# Side chain by side chain: a minibinder for a Streptomyces monooxygenase

The target is an antibiotic biosynthesis monooxygenase from Streptomyces.

Target sequence: MLAIRIHTERGESFERPALGFLSELVARIGADGDHFVIVERLTADPDEYIQVWHDEGEDYQLEHRAGSADRHFRTCLPAAAEVAAFMARWARGEKDWDSGAPWERLDFPPEPADAPALDPQGS

Starting minibinder: NPRLRELRRQLKRAQAYLAVTKETVITLKAAGAPKEDIMLYYGAYSSMVFKIVVLKAQIAKELAQ

This is the structural model for those sequences.
């Protein structure tokens, strides 16, 4: 049993799931309407989560946010089992959960509510 | 209630952004766009879904007063 909450593209929510259930969801995703799994800790920190996106036939895009939008990291992995292992280690709070993958820091555009004011005079 | 009004405004904005992002991914995939371009939108899409989940929970908490 993990102290997490899982959200899916289907709108499903699972609280305190067994580890095996997380693995089943990661193996399930890939079809239209069911591309991602998002995992948060029950501490309800909106800037601390791990997520995976998968299109059937493609690599898994695994991402996590570590406290703020500018600390958002991605790695691409070929196998659902490898993704599930990283997500489980993250869920258990293991110190070096992210070792063994080539994580890249991402710079997202600001969200619309947080977008800096655009100067209409500038082009 | 100004807090509830602000939360609902943020939710509506996030939902609009999510819809635009979803259509963008569909369009780029159909056009055969480079994978790296599509992947950025996947990340943005999932992150906004989570923000919407958080906003809905905050609204529900406010309404339970």
């Amino acid at each position: 049993m993990l102290a997490i909450r899982i959200h899916t593209e289907r709108g499903e929510s699972f609280e305190r799931p067994a580890l095996g259930f997380l693995s089943e969801l990661v193996a399930r995703i890939g079809a239209d309407g069911d591309h991602f799994v998002i995992v948060e800790r029950l501490t309800a920190d909106p800037d601390e989560y791990i997520q995976v996106w998968h299109d059937e036939g493609e690599d898994y895009q695994l991402e996590h946010r570590a406290g703020s939008a500018d600390r958002h990291f991605r790695t691409c992995l070929p196998a659902a089992a490898e993704v599930a292992a990283f997500m489980a280690r993250w869920a258990r709070g293991e110190k070096d959960w992210d070792s063994g993958a080539p994580w890249e820091r991402l710079d997202f555009p600001p969200e619309p509510a947080d977008a800096p004011a655009l100067d209409p005079q500038g082009s | 209630n100004p807090r509830l009004r602000e939360l609902r405004r943020q939710l509506k904005r996030a939902q609009a952004y999510l819809a635009v992002t979803k259509e963008t991914v569909i369009t780029l995939k159909a056009a055969g766009a480079p994978k790296e371009d599509i992947m950025l939108y996947y990340g943005a899409y999932s992150s906004m879904v989570f923000k919407i989940v958080v906003l809905k929970a905050q609204i529900a908490k406010e309404l339970a007063q």

Every structure and effect on binding described here is a computational prediction, not a measurement.

## 1. S47->W

All told, the S47->W variant is predicted to bind the target more weakly than the start, our initial working design. S47, on the binder's second helix, hydrogen bonds to target strand residue Y49. Tryptophan leans against Y49 without that bond, and its bulk may explain why the binder shifts, losing contacts with target H7, I38 and F108.

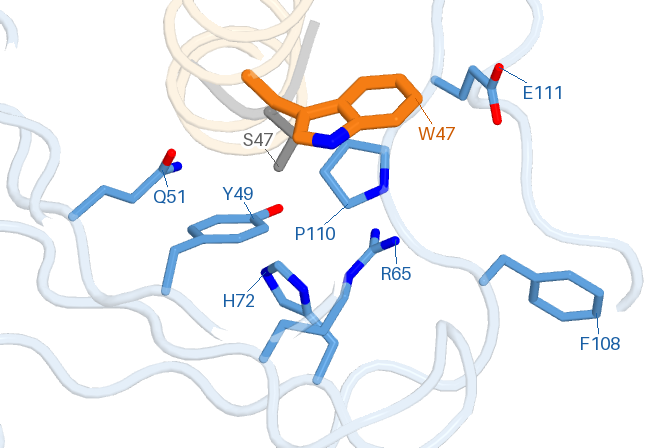
S47->W near target Y49, Q51 and F108, with the old side chain gray, the new one orange and target residues blue. These views use one predicted model apiece and draw its polar contacts as dashes; only those that persist from model to model count as bonds in the text.

## 2. G43->Y

For G43->Y, predicted binding is much lower. G43, on helix 2, just grazes target Q51, Q61, E63 and F108. With tyrosine there, the binder cannot be placed reliably. Glycine has no side chain, so it probably allows a close approach that a ring obstructs.

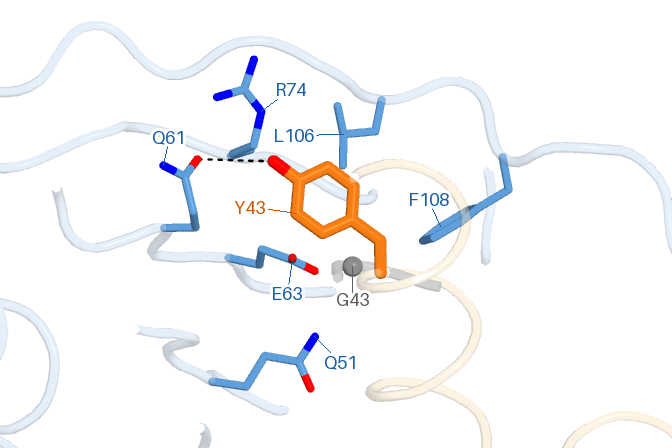
G43->Y among target Q51, Q61, E63 and F108.

## 3. K35->E + L40->V + F50->Q

K35->E + L40->V + F50->Q is expected to weaken the complex greatly. In the working design, K35 forms a salt bridge with target E58, L40 rests on target F108, and F50 lies against target H7, I38, E40, P46 and Y49. The variant has no dependable binding mode. Charge reversal and lost hydrophobic surface could each contribute.

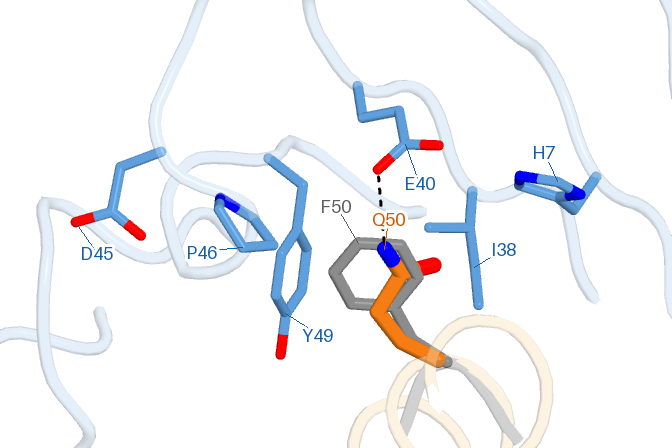
F50->Q with target H7, I38, E40, P46 and Y49.

## 4. Y17->A + F50->I + K51->E

Introducing Y17->A + F50->I + K51->E lowers the binder's predicted affinity. These replacements remove the helix 1 ring that meets target P112, shrink F50, and reverse a charge that pairs with target D114. The resulting complex is too uncertain to show which matters most.

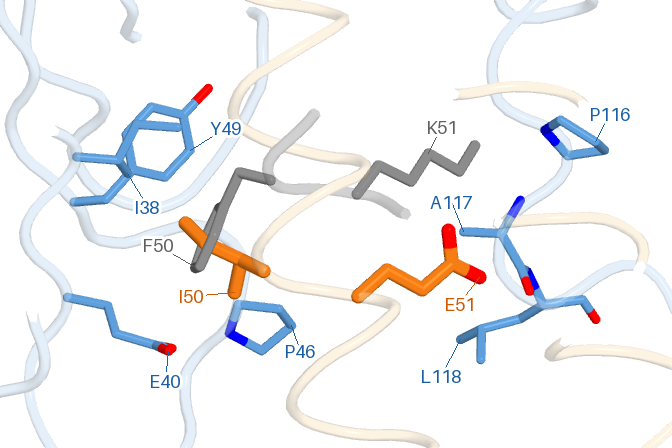
F50->I and K51->E with target I38, P46, Y49 and L118.

## 5. Y42->W

The Y42->W variant is modelled to bind more weakly. Binder Y42 sits against target W53, D55 and Q61 and hydrogen bonds to D55. Tryptophan gives no trustworthy placement, perhaps because its larger ring cannot reproduce that bond's geometry.

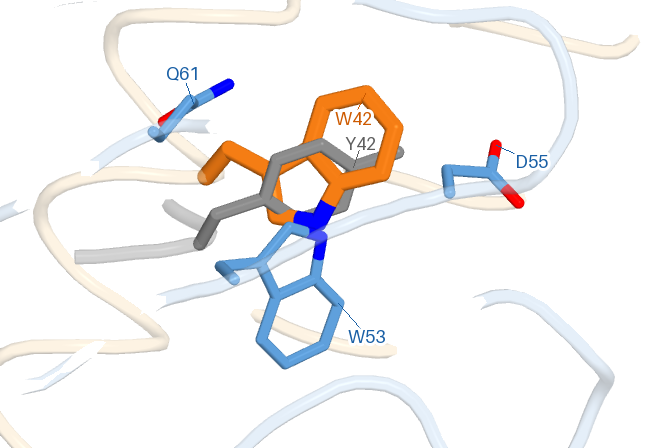
Y42->W beside target W53, D55 and Q61.

## 6. K29->A

For K29->A, computed binding is far lower. K29 reaches from helix 1 to form a salt bridge with target loop residue D55. Alanine has neither the reach nor the charge, and the binder's position becomes uncertain, suggesting that this lysine helps anchor it.

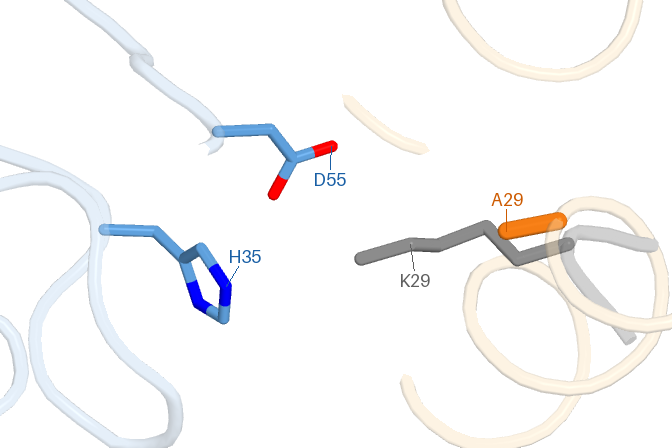
K29->A, laid onto the earlier design's pose, near target H35 and D55.

## 7. Y42->W + M48->Y + K51->H

Y42->W + M48->Y + K51->H is expected to weaken the complex. Binder W42 keeps target W53 but loses D55 and Q61, while H51 gives up the salt bridge to target D114. Position 48, which only brushed target P112, finds no lasting partner. The lost polar interactions are a plausible cause, though packing against target F36, R74 and F108 also suffers.

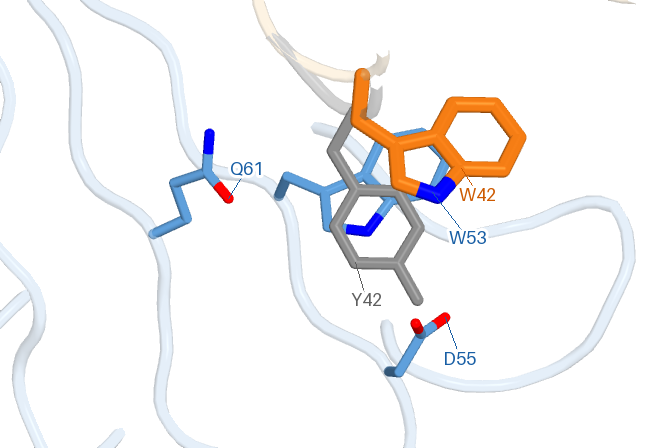
Y42->W with target W53, D55 and Q61.

## 8. Y42->F

Introducing Y42->F sharply lowers predicted affinity. Phenylalanine keeps the ring and drops only the hydroxyl, yet no convincing complex emerges. This points to the hydrogen bond with target D55 as an important part of what tyrosine provides.

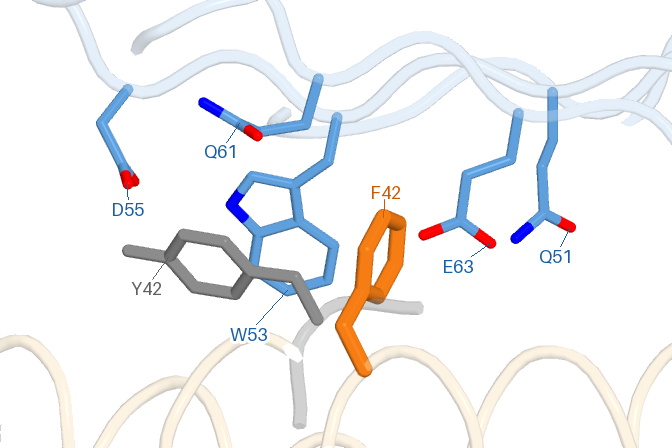
Y42->F among target Q51, W53, D55 and Q61.

## 9. Y17->S + S47->N + F50->M

Overall, the Y17->S + S47->N + F50->M variant is predicted to bind more weakly. Each replacement gives something up: S17 no longer reaches target P112, N47 loses the hydrogen bond to target Y49, and M50 covers most of the old ring's patch but misses target H7. Their separate costs are unknown.

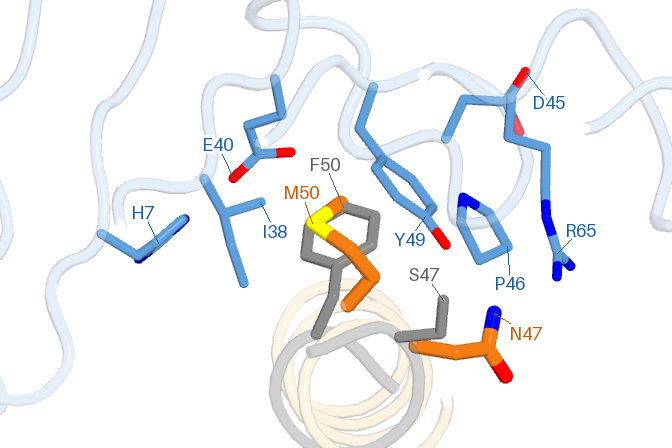
F50->M and S47->N with target H7, I38, P46 and Y49.

## 10. Y42->E + Y45->F + F50->V

For Y42->E + Y45->F + F50->V, modelled binding is lower. The binder's placement is unresolved, so only the old contacts offer clues. Glutamate would put a negative charge near target D55, and valine offers less surface than F50. The effect of removing the hydroxyl from Y45, which lies on target F36 and W53, cannot be separated out.

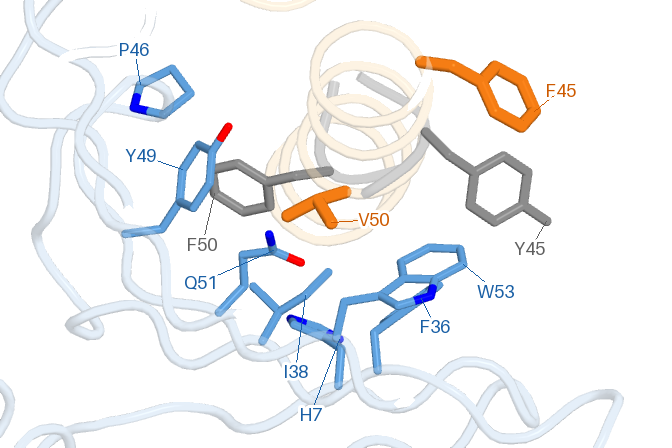
F50->V and Y45->F with target F36, I38, Y49 and W53.

## 11. G43->H

G43->H is expected to weaken the complex. As with tyrosine, a ring replaces glycine close to target Q51, Q61 and E63, and no reliable arrangement results. Crowding is again the likely reason. The working design is still the starting sequence.

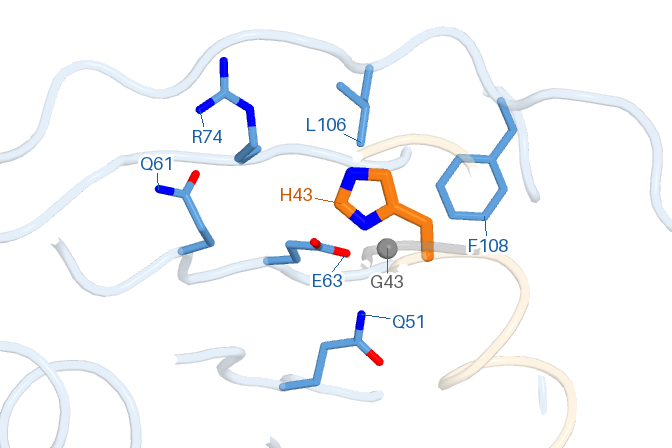
G43->H among target Q51, Q61, E63 and F108.

## 12. A57->R

Introducing A57->R greatly raises predicted affinity. A57, toward the end of helix 2, has no persistent target partner. Arginine is long enough to form a salt bridge with target strand residue E40, which apparently outweighs the nearby positive charge of target R5.

Elsewhere, binder S47 gains hydrogen bonding to target Q51, while M39 and V53 lose their contacts with target R74 and H7, respectively. This variant becomes the working design.

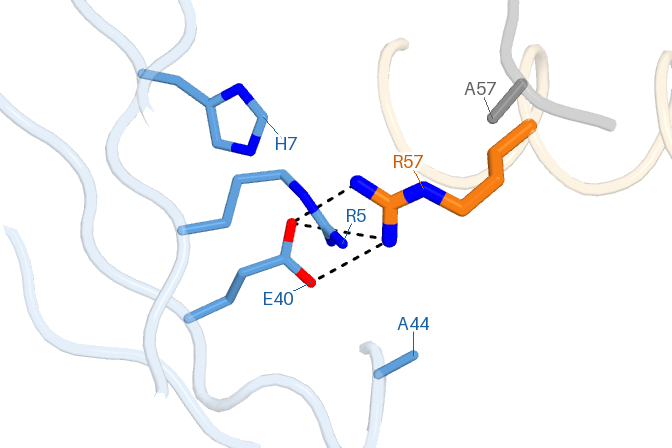
A57->R near target R5, H7, E40 and A44.

## 13. V49->F

All told, the V49->F variant is predicted to bind more strongly. Valine already touches target F36 and I38. Phenylalanine keeps both and extends to T8 and E9, probably covering this partly hydrophobic surface more fully. The model also regains binder K29's salt bridge to target D55 and M39's contact with target R74, though binder S46 loses target I38. F49 is carried forward.

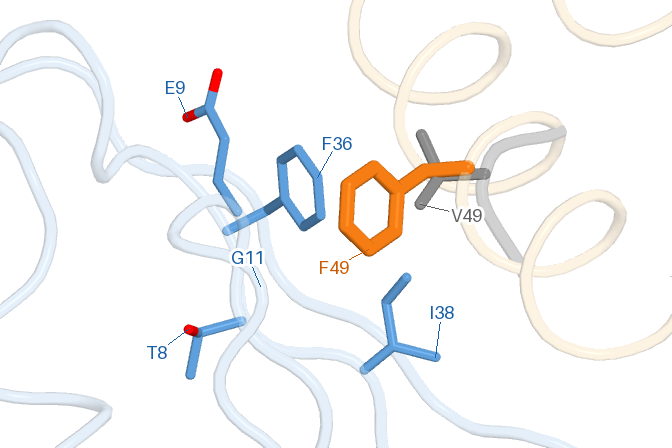
V49->F with target T8, E9, F36 and I38.

## 14. R13->N + Y41->L + F50->Y

For R13->N + Y41->L + F50->Y, predicted binding is about steady. Binder positions 13 and 41 make no sustained contact before or after. Y50 preserves the ring's packing and adds a hydrogen bond to target E40, but the binder shifts and its K29 separates from target D55. Gain and loss may cancel, and the replacements are not kept.

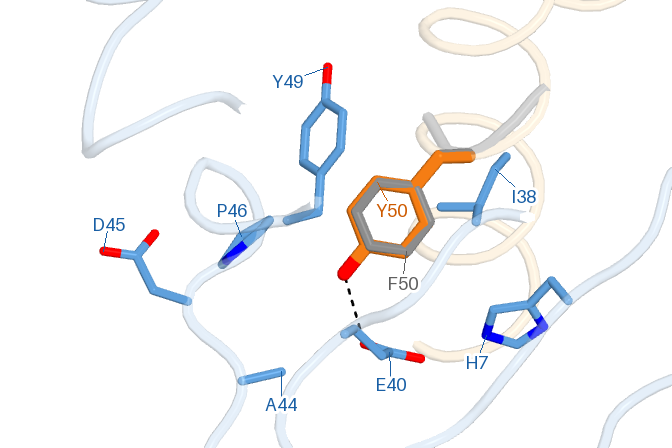
F50->Y with target H7, I38, E40, P46 and Y49.

## 15. Y17->W

Y17->W is expected to leave the strength of the complex essentially unchanged. The larger ring keeps target P112 and adds neighboring E111, but that extra contact brings no clear benefit. The working design stays as it is.

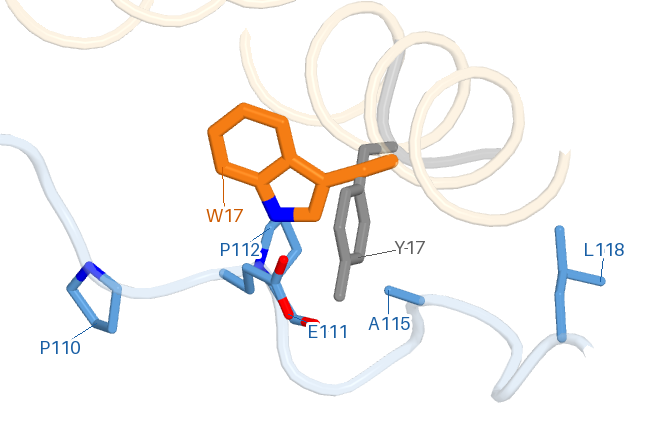
Y17->W near target E111, P112 and L118.

## 16. Y17->W + Y42->Q + S46->M

Introducing Y17->W + Y42->Q + S46->M raises predicted affinity. Binder Q42 stays against target W53 and trades the D55 hydrogen bond for bonds to W53 and Q61, suggesting that this position needs well-placed polar groups more than a ring. M46 gives up serine's hydrogen bond to target Q51 but spreads across F36, Q51, V52 and W53. W17 meets target E111, P112 and L118.

Since Y17->W alone makes little difference, the helix 2 replacements probably contribute, but neither is tested separately. All three enter the working design.

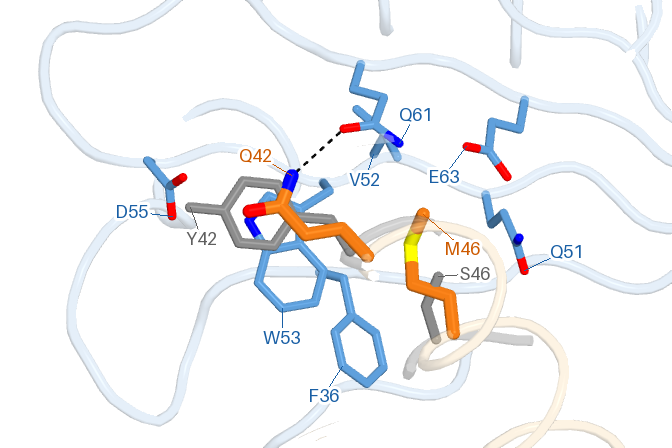
S46->M and Y42->Q with target F36, Q51, V52, W53 and Q61.

## 17. W17->L + E36->S + Y45->N

On balance, the W17->L + E36->S + Y45->N variant is predicted to bind about as strongly as the working design. L17 loses the tryptophan's contacts, S36 loses a salt bridge to target R74, and N45 keeps target W53 but not F36. In possible compensation, a negative charge near target E104 disappears, and the shifted binder finds new contacts with target L118 and P120. The variant is not adopted.

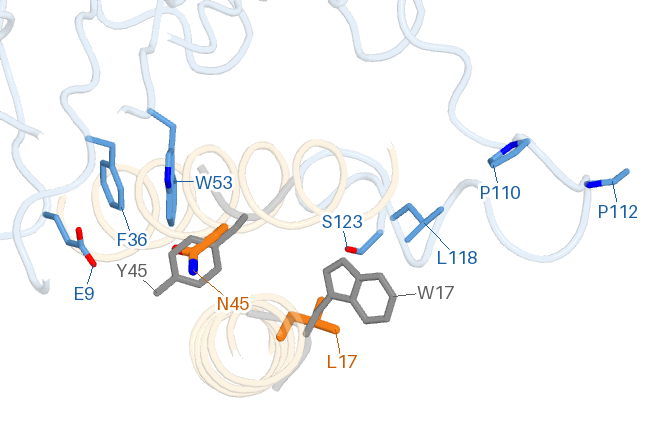
Y45->N and W17->L with target F36, W53, P112 and L118.

## 18. Q42->F + G43->Y + F49->R

For Q42->F + G43->Y + F49->R, computed binding is much lower. F42 cannot make glutamine's hydrogen bonds, and R49 retains only target F36. Y43 touches target E63, R74, L106 and F108 but loses glycine's backbone hydrogen bond to target Q51. The binder moves, and its salt bridges to target D55, E58 and R74 break. The result fits the earlier single replacements at 42 and 43, without isolating a cause.

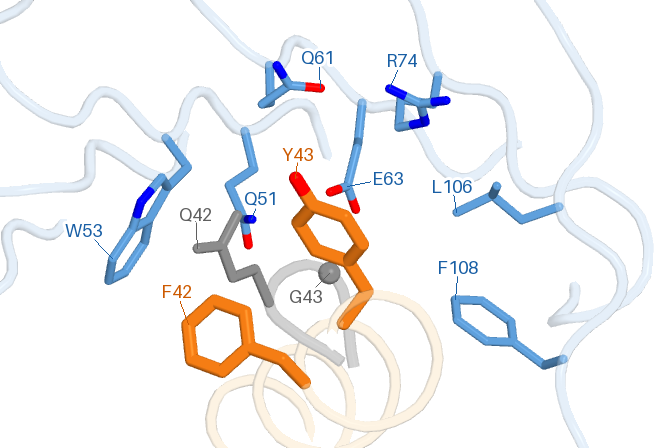
G43->Y and Q42->F with target Q51, W53, E63, R74 and F108.

## 19. M46->F

M46->F is expected to leave the complex about as strong as before. Phenylalanine keeps methionine's partners and adds target I38 and E63. Meanwhile, binder F49 loses target I38 and G43 loses its bond to target Q51, so the ring may simply exchange some interactions for others. M46 stays.

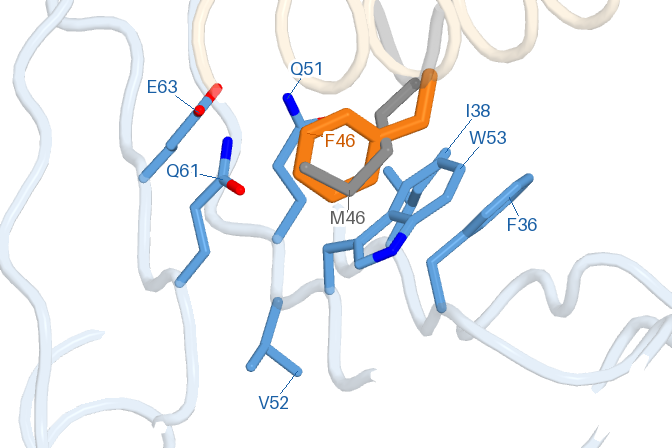
M46->F among target F36, I38, Q51, W53 and E63.

## What the predictions favor

The best design overall is variant 16, which carries Y17->W + Y42->Q + S46->M + V49->F + A57->R relative to the start. It is predicted to bind far more strongly, with a confidently modelled interface.

Final sequence: NPRLRELRRQLKRAQAWLAVTKETVITLKAAGAPKEDIMLYQGAYMSMFFKIVVLKRQIAKELAQ

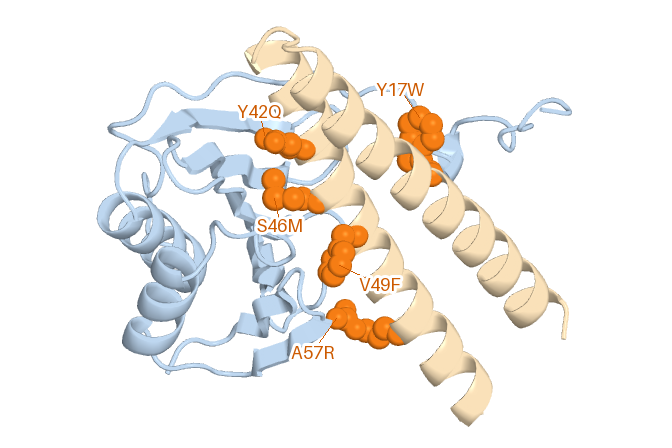
The whole final complex, with the target pale blue, the binder pale orange and side chains that differ from the start as orange spheres.

The predictions favor a binder whose second helix lays large, mostly hydrophobic side chains across the target's strands. Binder Y45, M46, F49 and F50 together cover target F36, I38, Y49 and W53. Phenylalanine serves about as well as methionine at 46 and better than valine at 49. Position 50 appears to prefer an aromatic ring, although it is only ever changed in combination. On helix 1, position 17 accepts tyrosine or tryptophan.

Around this core, the models favor positive side chains facing the target's acids, most clearly binder K29 at target D55 and binder R57 at target E40. They also favor hydrogen bonding from tyrosine or glutamine at binder position 42, a small polar serine at 47, and glycine at 43.

The changes to avoid, by these predictions, are rings at binder position 43, tryptophan at 47, phenylalanine or tryptophan at 42, and trimming away the lysine at 29.